Client: The target is the N-terminal MTTase domain of Shewanella RimO, the ribosomal protein uS12 methylthiotransferase: NRIGFVSLGCPKNLVDSERILTQLRIDGYEVTNSYDNADLVIVNTCGFIDAAVEESLDAVREALEENGKVIVTGCLGAKENQIREVHPDVLEITGPHSYEAVLKHVHKYVP

The starting binder is an antibody Fv: VH: EVQLVQSGAEVKKPGSSVKVSCKASGGSLNDISVSWVRQAPGQGLEWMGGIVPVMDYTNYAQKFQGRVTITADESTSTAYMELSSLRSEDTAVYYCARKNLKKGEGWIWGQGTLVTVSS VL: NFMLTQPHSVSESPGKTVTISCTRSSGSIGEKSVYWYQQRPGSAPTTVIYRGNKRPSGVPDRFSGSIDSSSNSASLTISGLKTEDEADYYCQSRDYSTGVWVFGGGTKLTVL

In silico complex, binder last:
């Protein structure tokens, strides 16, 4: 089972990204940094630095276009209603520092 | 498809303000970001600032900080740019441009609004 | 902020190929970070390339964009030049550290 992991490179995302990646590998998932041939894509967004808002929304859009099964997390994930308005097809949206919720969602959609 | 239609040309005196409108027909402001770009006669394009209404996010170029205010009114699907303390060097064509947040296409530009500042 | 530097003008004959460069002064130019606009006299700009190398609907495939990370630059290439391609061309990218959009100075393309 392959999980795509796309991280927008703000400093706060690095810690959460490493936690998510480490636990996914422990749980037996194969992790790639692309959309290609993944069973699910996680987009770890950056909304903490206002400059990254549009870039984060673009990354989510790209993941939906190229894969279709997308979980959003990270700083922008705290604005679930706003993200869902732009991208209604996202499977799950979780806020920052919620790596356990991300893992729970991965197990739900890719058992 | 969202289309952008801007308000008409204006002639202003130095020291006054101008407010240019940019109506987004055919869609919701919550689906787009809107930028404002000006072009003085014979000059290049200069980004002034922008807004992402769904995220309640605005940003301004440092050169215009303190003189420019960009707003959006979702109920009328209209974005606005107001430039205060006008000078003769603010004479330019002012464009709004939008980017669709749901689609990855590039900017679509309004027709431009000529603002002339003369005494 | 960084600057985007373009040649002031380029010229080439109909049917030939021209390349317009766009060099970023500091920080790395990203593969999907560059947009290109065409502006004919008296008209609003129109997008010819977005996100480095993609064309909007209606833009001919003789327009292409590329990124060269070793020179920290983007290029717009127009093959099979037509007289209608005579225009000003601007590159644009986002300064990620400040969230502002930066335009290049523009390049006047003359088709002789």
């Amino acid at each position: 089972n392959r999980i795509g992991f796309v991280s927008l490179g703000c400093p706060k995302n690095l810690v959460d990204s490493e936690r998510i990646l480490t636990q996914l590998r422990i749980d037996g998932y194969e992790v790639t940094n692309s959309y290609d041939n993944a069973d699910l894509v996680i987009v770890n967004t950056c909304g903490f630095i206002d400059a990254a808002v549009e870039e984060s929304l673009d990354a989510v859009r790209e993941a939906l276009e190229e894969n279709g099964k997308v979980i959003v997390t990270g700083c922008l994930g705290a604005k679930e209603n706003q993200i869902r308005e732009v991208h209604p097809d996202v499977l799950e949206i979780t806020g920052p520092h919620s790596y356990e919720a991300v893992l729970k969602h991965v197990h739900k959609y890719v058992p | 498809e969202v289309q952008l239609v801007q308000s008409g040309a204006e002639v202003k005196k130095p020291g006054s303000s101008v407010k240019v409108s940019c109506k987004a027909s055919g869609g919701s402001l919550n689906d787009i970001s809107v930028s404002w770009v000006r072009q003085a006669p014979g000059q290049g394009l200069e980004w002034m600032g922008g807004i992402v209404p769904v995220m309640d996010y605005t940003n301004y170029a440092q050169k215009f900080q303190g003189r420019v205010t960009i707003t959006a009114d979702e109920s009328t699907s209209t974005a606005y740019m107001e430039l205060s303390s006008l000078r003769s060097e603010d004479t330019a064509v002012y464009y709004c441009a939008r980017k669709n947040l749901k689609k990855g296409e590039g900017w679509i530009w309004g027709q431009g609004t000529l603002v002339t500042v003369s005494s | 902020n960084f600057m985007l530097t373009q040649p002031h003008s380029v010229s080439e004959s109909p049917g030939k190929t021209v390349t317009i460069s766009c060099t970023r002064s500091s920080g790395s130019i990203g593969e999907k970070s560059v947009y290109w606009y065409q502006q004919r006299p008296g008209s609003a700009p129109t997008t010819v390339i977005y996100r480095g190398n993609k064309r909007p609907s209606g833009v001919p495939d003789r327009f292409s964009g590329s990124i060269d990370s070793s020179s920290n630059s983007a290029s717009l290439t127009i093959s099979g030049l037509k007289t209608e391609d005579e225009a000003d061309y601007y590159c644009q990218s986002r300064d990620y550290s400040t969230g502002v959009w930066v335009f290049g100075g523009g390049t006047k393309l003359t088709v002789l």

Where do they meet?

Consultant: On a largely helical, acidic face. VH K99, VL K32, VL R51 and VL R94 form salt bridges among target E54, D58 and E62, while VH V54, VH M55 and VH L101 cover a patch around target V53, L57, Q82 and V86. Binder residues carry VH or VL throughout, and numbering is sequential along each chain. All structures and outcomes here are computed, not measured. Each variant is compared with the reference, the best design so far.

Client: Will P to L at position 53, V to I at 54 and K to P at 103, all in VH, let the binder engage more strongly?

Consultant: No, less strongly, by prediction. In the reference, VH V54 rests against target Q82, E85 and V86, VH K103 grazes target R61 and E65, and VH P53 has no lasting contact. The variant cannot be placed reliably. Removing one proline and adding another may reshape both loops, but no substitution can be singled out.

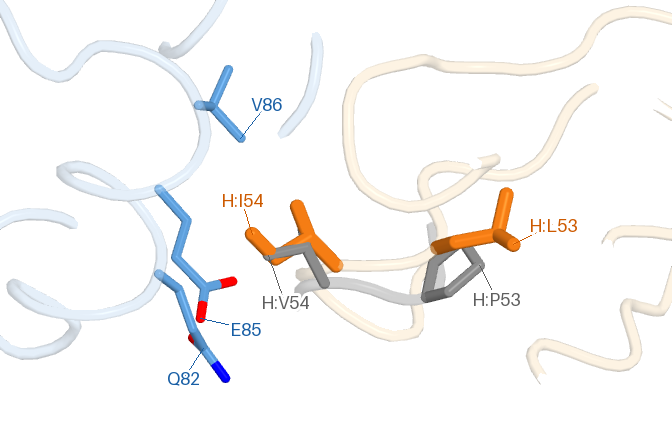
VH V to I at 54 and P to L at 53 near target Q82, E85 and V86, with old side chains gray, new ones orange and target residues blue. Dashes in these pictures mark polar contacts in a single prediction; some don't hold up in repeat predictions, and the text doesn't count them.

Client: Can L to N at position 101, E to T at 105 and W to F at 107, all in VH, be regarded as beneficial?

Consultant: Yes, the predicted benefit is large, and this becomes the reference. In CDR-H3, VH L101 lay against target L57 and V86; VH N101 still touches that valine and hydrogen-bonds to its backbone. VH T105 gains a backbone hydrogen bond to target R61, while VH 107 has no steady contact either way. VH I32 also settles against target L57, R61 and H87. The three substitutions share the credit for now.

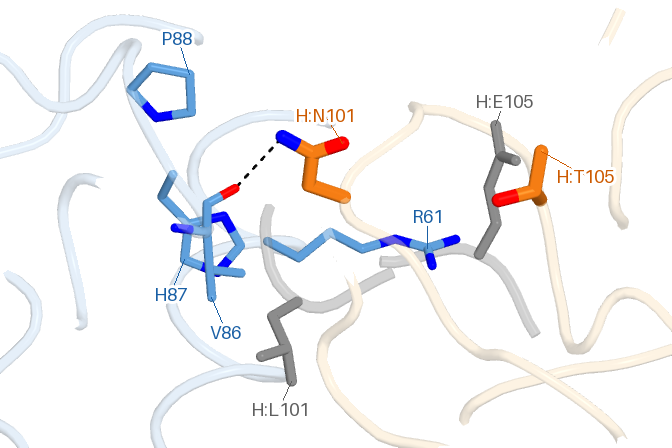
VH L to N at 101 and E to T at 105 near target R61, V86 and H87, with the old binder laid onto the new pose.

Client: Does Y to N at VH position 57 make this a better binder?

Consultant: Yes, it is predicted to, and the substitution is carried forward. This CDR-H2 tyrosine leaned on target D50. The asparagine meets target V53 instead, as VH V52 now does too, so the smaller side chain may let the loop sit closer.

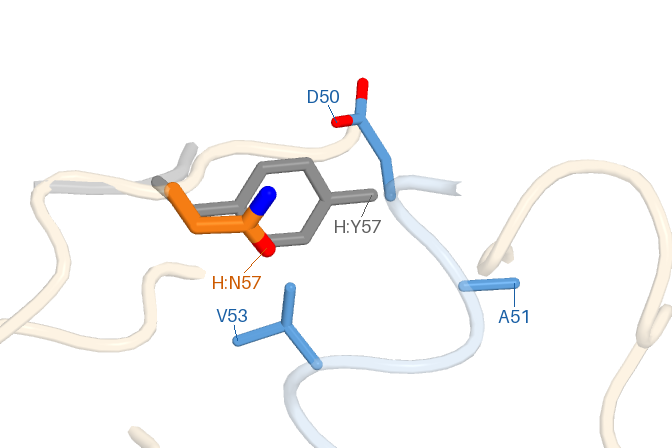
VH Y to N at 57, with target D50, A51 and V53.

Client: Assume N to Y at VH position 59 is introduced. Is binding predicted to drop?

Consultant: Yes, it is predicted to drop. The asparagine only brushed target D50, and the tyrosine hydrogen-bonds to target E54. However, VH I32 loses target H87, VH N57 loses target V53, and VH K102 loses its backbone bond to target R61. Accommodating the ring apparently costs more than the new bond returns.

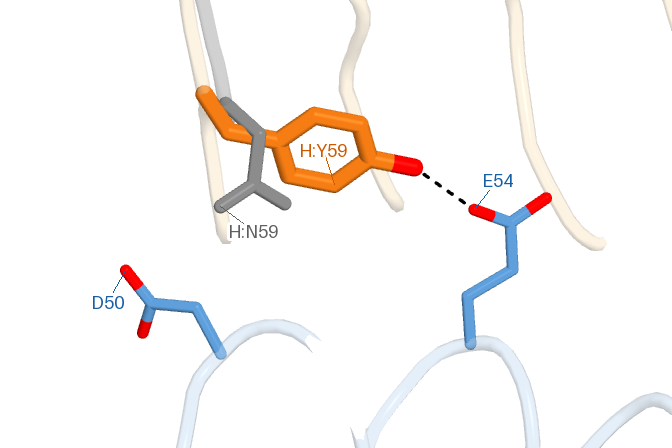
VH N to Y at 59, with target D50 and E54.

Client: Does T to F at VH position 105 leave affinity intact?

Consultant: Yes, predicted affinity is intact, and the reference stays. The threonine's side-chain hydrogen bond to target R61 goes, but the backbone keeps its own and adds one to target E65. The hydroxyl therefore seems dispensable.

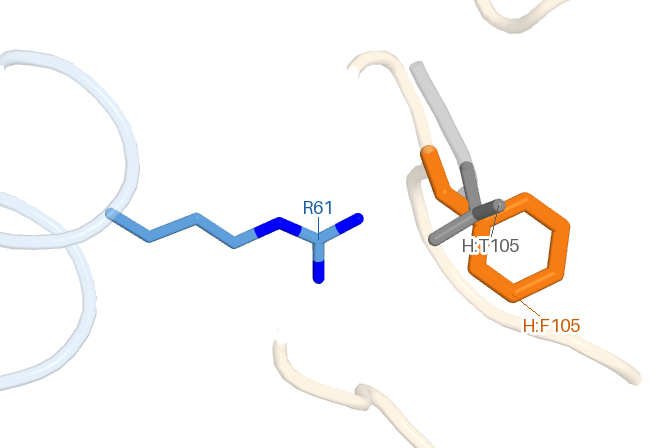
VH T to F at 105, with target R61.

Client: Will N to V at VH position 101 strengthen engagement?

Consultant: No, it is predicted to be far weaker, and no dependable binding arrangement emerges. Valine's side chain cannot replace the asparagine's hydrogen bond to the backbone of target V86, which suggests that this bond helps anchor CDR-H3.

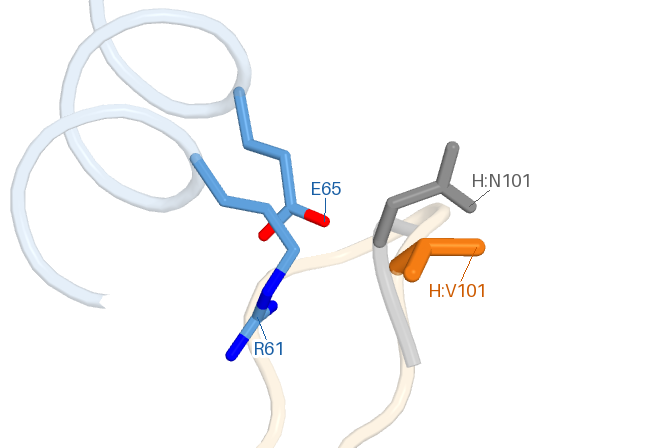
VH N to V at 101 near target R61 and E65, with the old binder overlaid on the new pose.

Client: Is it beneficial to combine M to R at VH position 55, N to Y at VH 57 and R to Y at VL 94?

Consultant: No, it is predicted to be highly detrimental, and the binder docks differently. VH 55 leaves target V53, L76, K79 and Q82 for target D89 and L91, with its new charge near the likewise positive target R84. VH 57 moves from target V53 to target P88 and D89. VL 94 trades salt bridges with target E55 and D58 for contact with target E65. The individual effects cannot be separated.

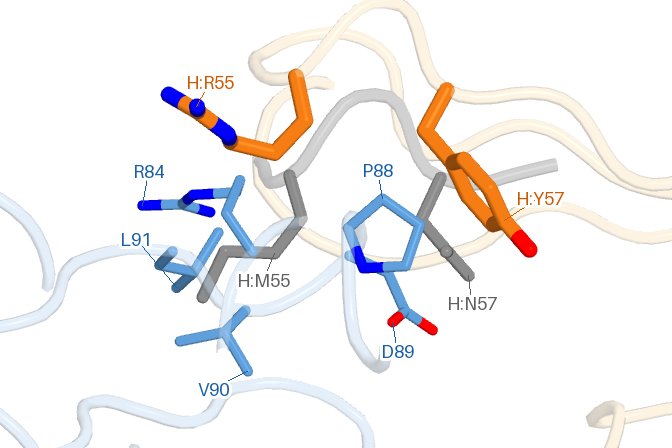
VH M to R at 55 and N to Y at 57 near target R84, P88, D89 and L91, with the old binder laid onto the new pose.

Client: Does S to W at VL position 97 improve the binder?

Consultant: No, it is predicted to be no different. The CDR-L3 serine hardly reached target A51, whereas tryptophan lies against target P11 and I49. Other contacts appear too, but VH T105 loses its hydrogen bonds to target R61, so gains and losses may cancel.

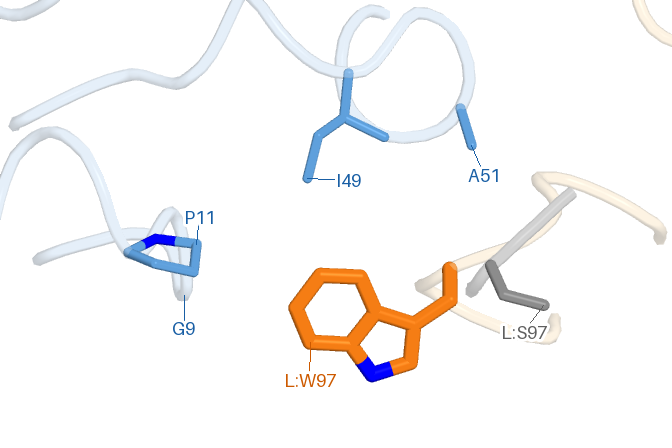
VL S to W at 97, with target P11, I49 and A51.

Client: Suppose we introduce V to I at VH position 54, N to A at VH 101 and R to Y at VL 94. Should binding drop?

Consultant: Yes, it is predicted to drop sharply, with no trustworthy placement. In the reference, VH V54 touches target Q82, E85 and V86, VH N101 bonds to the target V86 backbone, and VL R94 pairs with target E55 and D58. Losing the amide and the charge is a plausible cause, though the bulkier isoleucine may contribute.

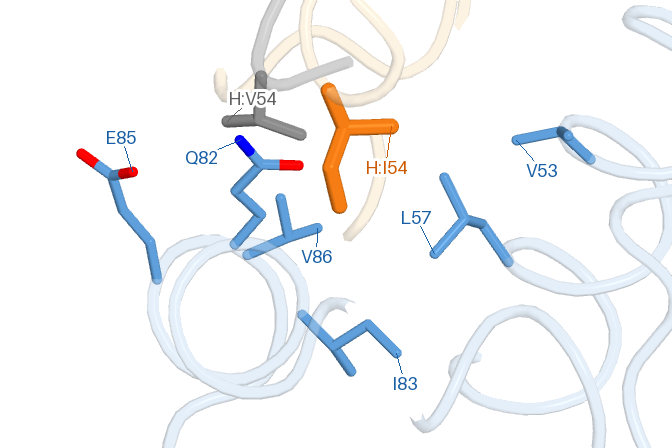
VH V to I at 54, with target Q82, E85 and V86.

Client: Does affinity survive V to Y at VH position 52?

Consultant: No, predicted affinity falls steeply, and the binder's position becomes uncertain. The valine sits against target V53 and E54, where there is probably too little room for an aromatic ring.

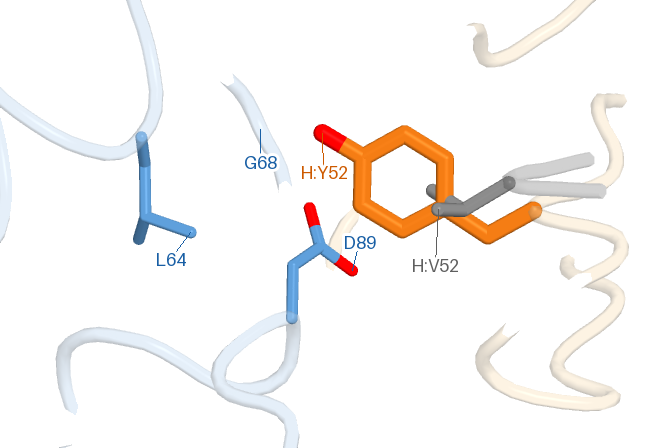
VH V to Y at 52 near target L64, G68 and D89, with the old binder overlaid on the new pose.

Client: Will M to L at VH position 55 let the binder engage more strongly?

Consultant: Yes, slightly more strongly in the prediction, making this the new reference. Methionine touched target V53, L76, K79 and Q82, while leucine keeps only target K79 and Q82. The contacts do not explain the gain; perhaps a less flexible hydrophobic side chain costs less to hold in place.

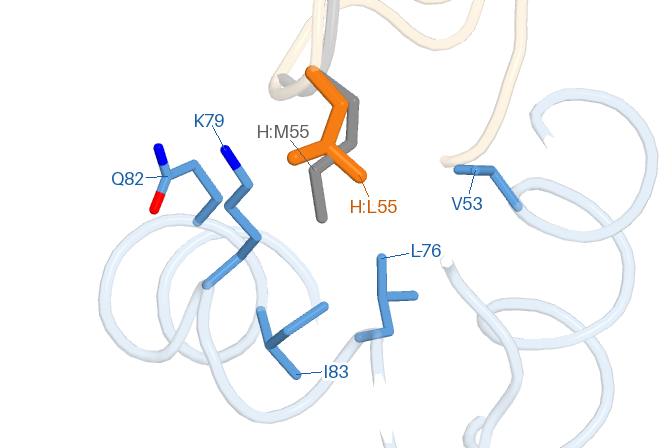
VH M to L at 55, with target V53, L76, K79 and Q82.

Client: Can K to R at VL position 32 be considered beneficial?

Consultant: No, it is predicted to be inconsequential. Either residue in this CDR-L1 position lies against target E62 and forms a salt bridge with it. Elsewhere, VH L55 gains target V53 while VL R51 loses its bridge to target E55, among shifts that seem to balance.

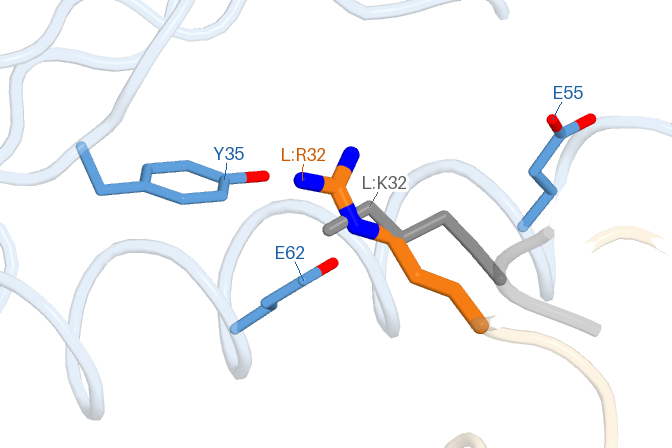
VL K to R at 32, with target Y35, E55 and E62.

Client: Do G to E at VH position 104, Y to N at VL 50 and R to N at VL 94 make a better binder?

Consultant: No, a far worse one, as modelled. The VH G104 backbone and framework residue VL Y50 both hydrogen-bonded to target E65, and neither replacement does. VH E104 pairs with target R61 but approaches the negative target D58. VL N94 offers target E55 a hydrogen bond in place of a salt bridge, and VH I32 loses its packing. Making the binder more negative probably suits this surface poorly, but the blame cannot be divided.

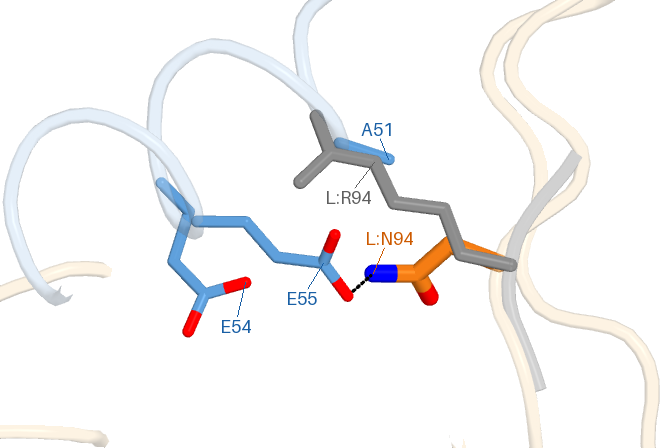
VL R to N at 94 near target A51, E54 and E55, with the old binder laid onto the new pose.

Client: Assume T to E at VH position 105. Is binding expected to fall?

Consultant: Yes, it is expected to fall a long way. The backbone bond to target R61 survives, but VH N101 no longer nestles against target V86, nor VH I32 against target H87. Since phenylalanine is tolerated here, the likely problem is negative charge near an acidic surface. Removing the starting glutamate therefore probably contributes to the earlier CDR-H3 gain.

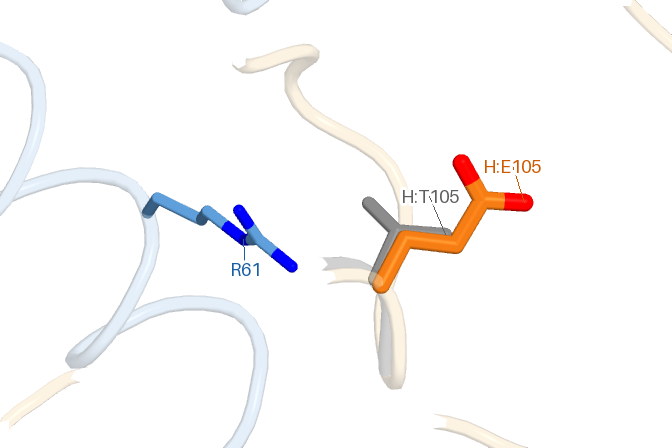
VH T to E at 105, with target R61.

Client: Does K to H at VL position 32 preserve affinity?

Consultant: Yes, computed affinity holds, and the reference is unchanged. Histidine stays against target E62, with a hydrogen bond replacing the salt bridge. A polar partner seems sufficient here, even without a full charge.

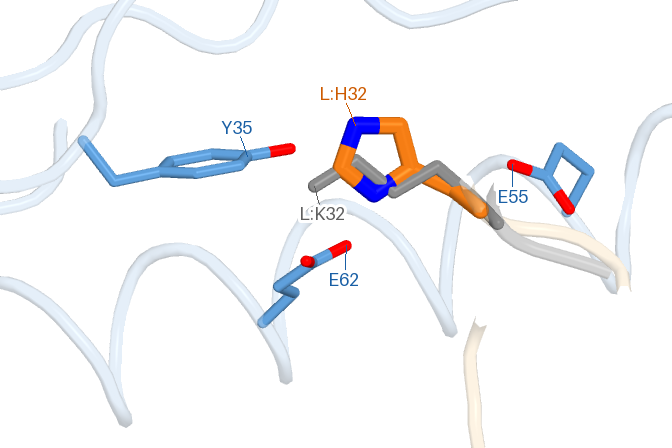
VL K to H at 32, with target Y35, E55 and E62.

Client: With VH L55 now present, will N to V at VH position 101 give stronger engagement?

Consultant: No, again it is predicted to be far weaker. This time the complex can be modelled, and valine only skims target R61, E65, V86 and H87. The asparagine's backbone bond and packing at target V86 are both gone, supporting its proposed role as an anchor.

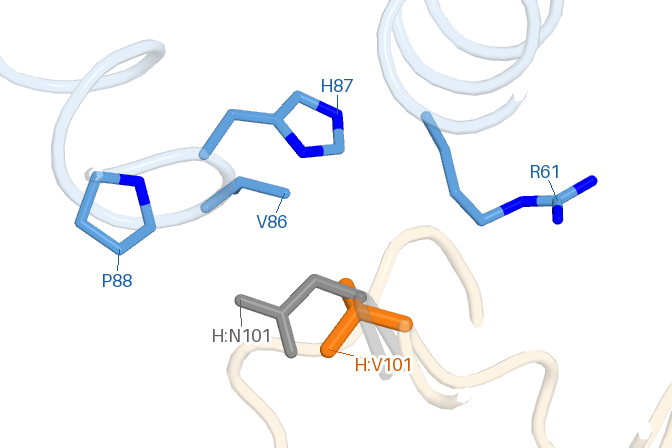
VH N to V at 101, with target R61, V86, H87 and P88.

Client: Is W to H at VL position 101 beneficial?

Consultant: No, it is predicted to be slightly detrimental. Both rings hydrogen-bond to target E54 from CDR-L3, but only tryptophan also presses against it. That lost surface may account for the small cost.

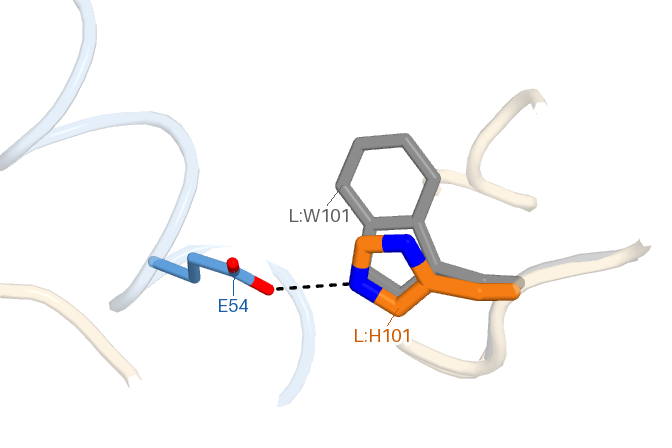
VL W to H at 101, with target E54.

Client: Do N to Y at VH position 57, T to F at VH 105 and R to I at VL 94 improve the binder?

Consultant: No, the prediction is far worse, with no reliable docking. In the reference, VH N57 contacts target D50 and V53, VH T105 bonds through its backbone to target R61, and VL R94 holds target E55 and the target A51 backbone. The phenylalanine alone is neutral on an earlier reference, so suspicion falls on the returning tyrosine and the lost arginine.

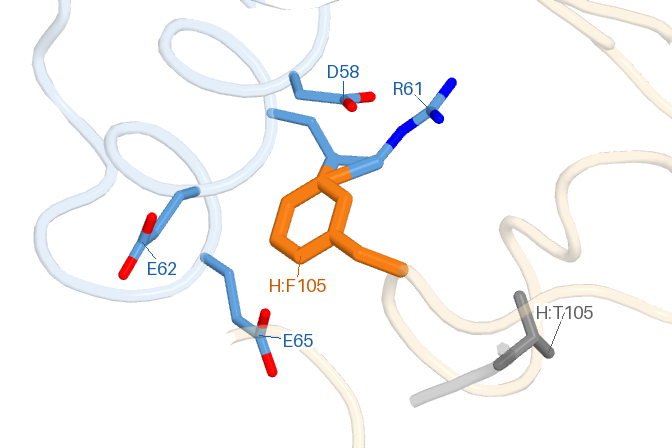
VH T to F at 105 near target D58, R61, E62 and E65, with the old binder overlaid on the new pose.

Client: Which design is best overall?

Consultant: The one carrying, all in VH, M to L at 55, Y to N at 57, L to N at 101, E to T at 105 and W to F at 107. It is predicted to bind far better than the start, with a confidently modelled interface.

Its sequence is: VH: EVQLVQSGAEVKKPGSSVKVSCKASGGSLNDISVSWVRQAPGQGLEWMGGIVPVLDNTNYAQKFQGRVTITADESTSTAYMELSSLRSEDTAVYYCARKNNKKGTGFIWGQGTLVTVSS VL: NFMLTQPHSVSESPGKTVTISCTRSSGSIGEKSVYWYQQRPGSAPTTVIYRGNKRPSGVPDRFSGSIDSSSNSASLTISGLKTEDEADYYCQSRDYSTGVWVFGGGTKLTVL

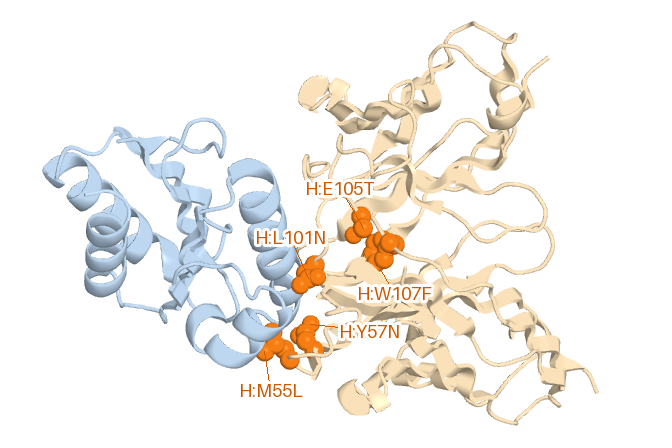
The whole final complex, with the target pale blue, the binder pale orange and side chains that differ from the start as orange spheres.

Client: What does this target want from a binder?

Consultant: The predictions favor a CDR-H3 with asparagine at VH 101 to reach the target V86 backbone, an uncharged residue at VH 105, and backbone hydrogen bonds to target R61 and E65. Nearby, VH I32 covers target L57, R61 and H87. In CDR-H2 they favor modest side chains: valine at VH 52 and asparagine at VH 57 against target V53, and leucine, narrowly over methionine, at VH 55 against target K79 and Q82.

The target's acidic stretch from E54 to E66 is met by positive VH K99, VL R51, VL K54 and VL R94. Every variant replacing VL R94 fares far worse, although that change never comes alone. VL 32 accepts lysine, arginine or histidine, and VL 101 slightly prefers tryptophan to histidine.

The predictions argue against tyrosine at VH 52, 57 or 59, valine at VH 101, and glutamate at VH 105 and possibly VH 104. They give little reward for a new contact that displaces existing ones.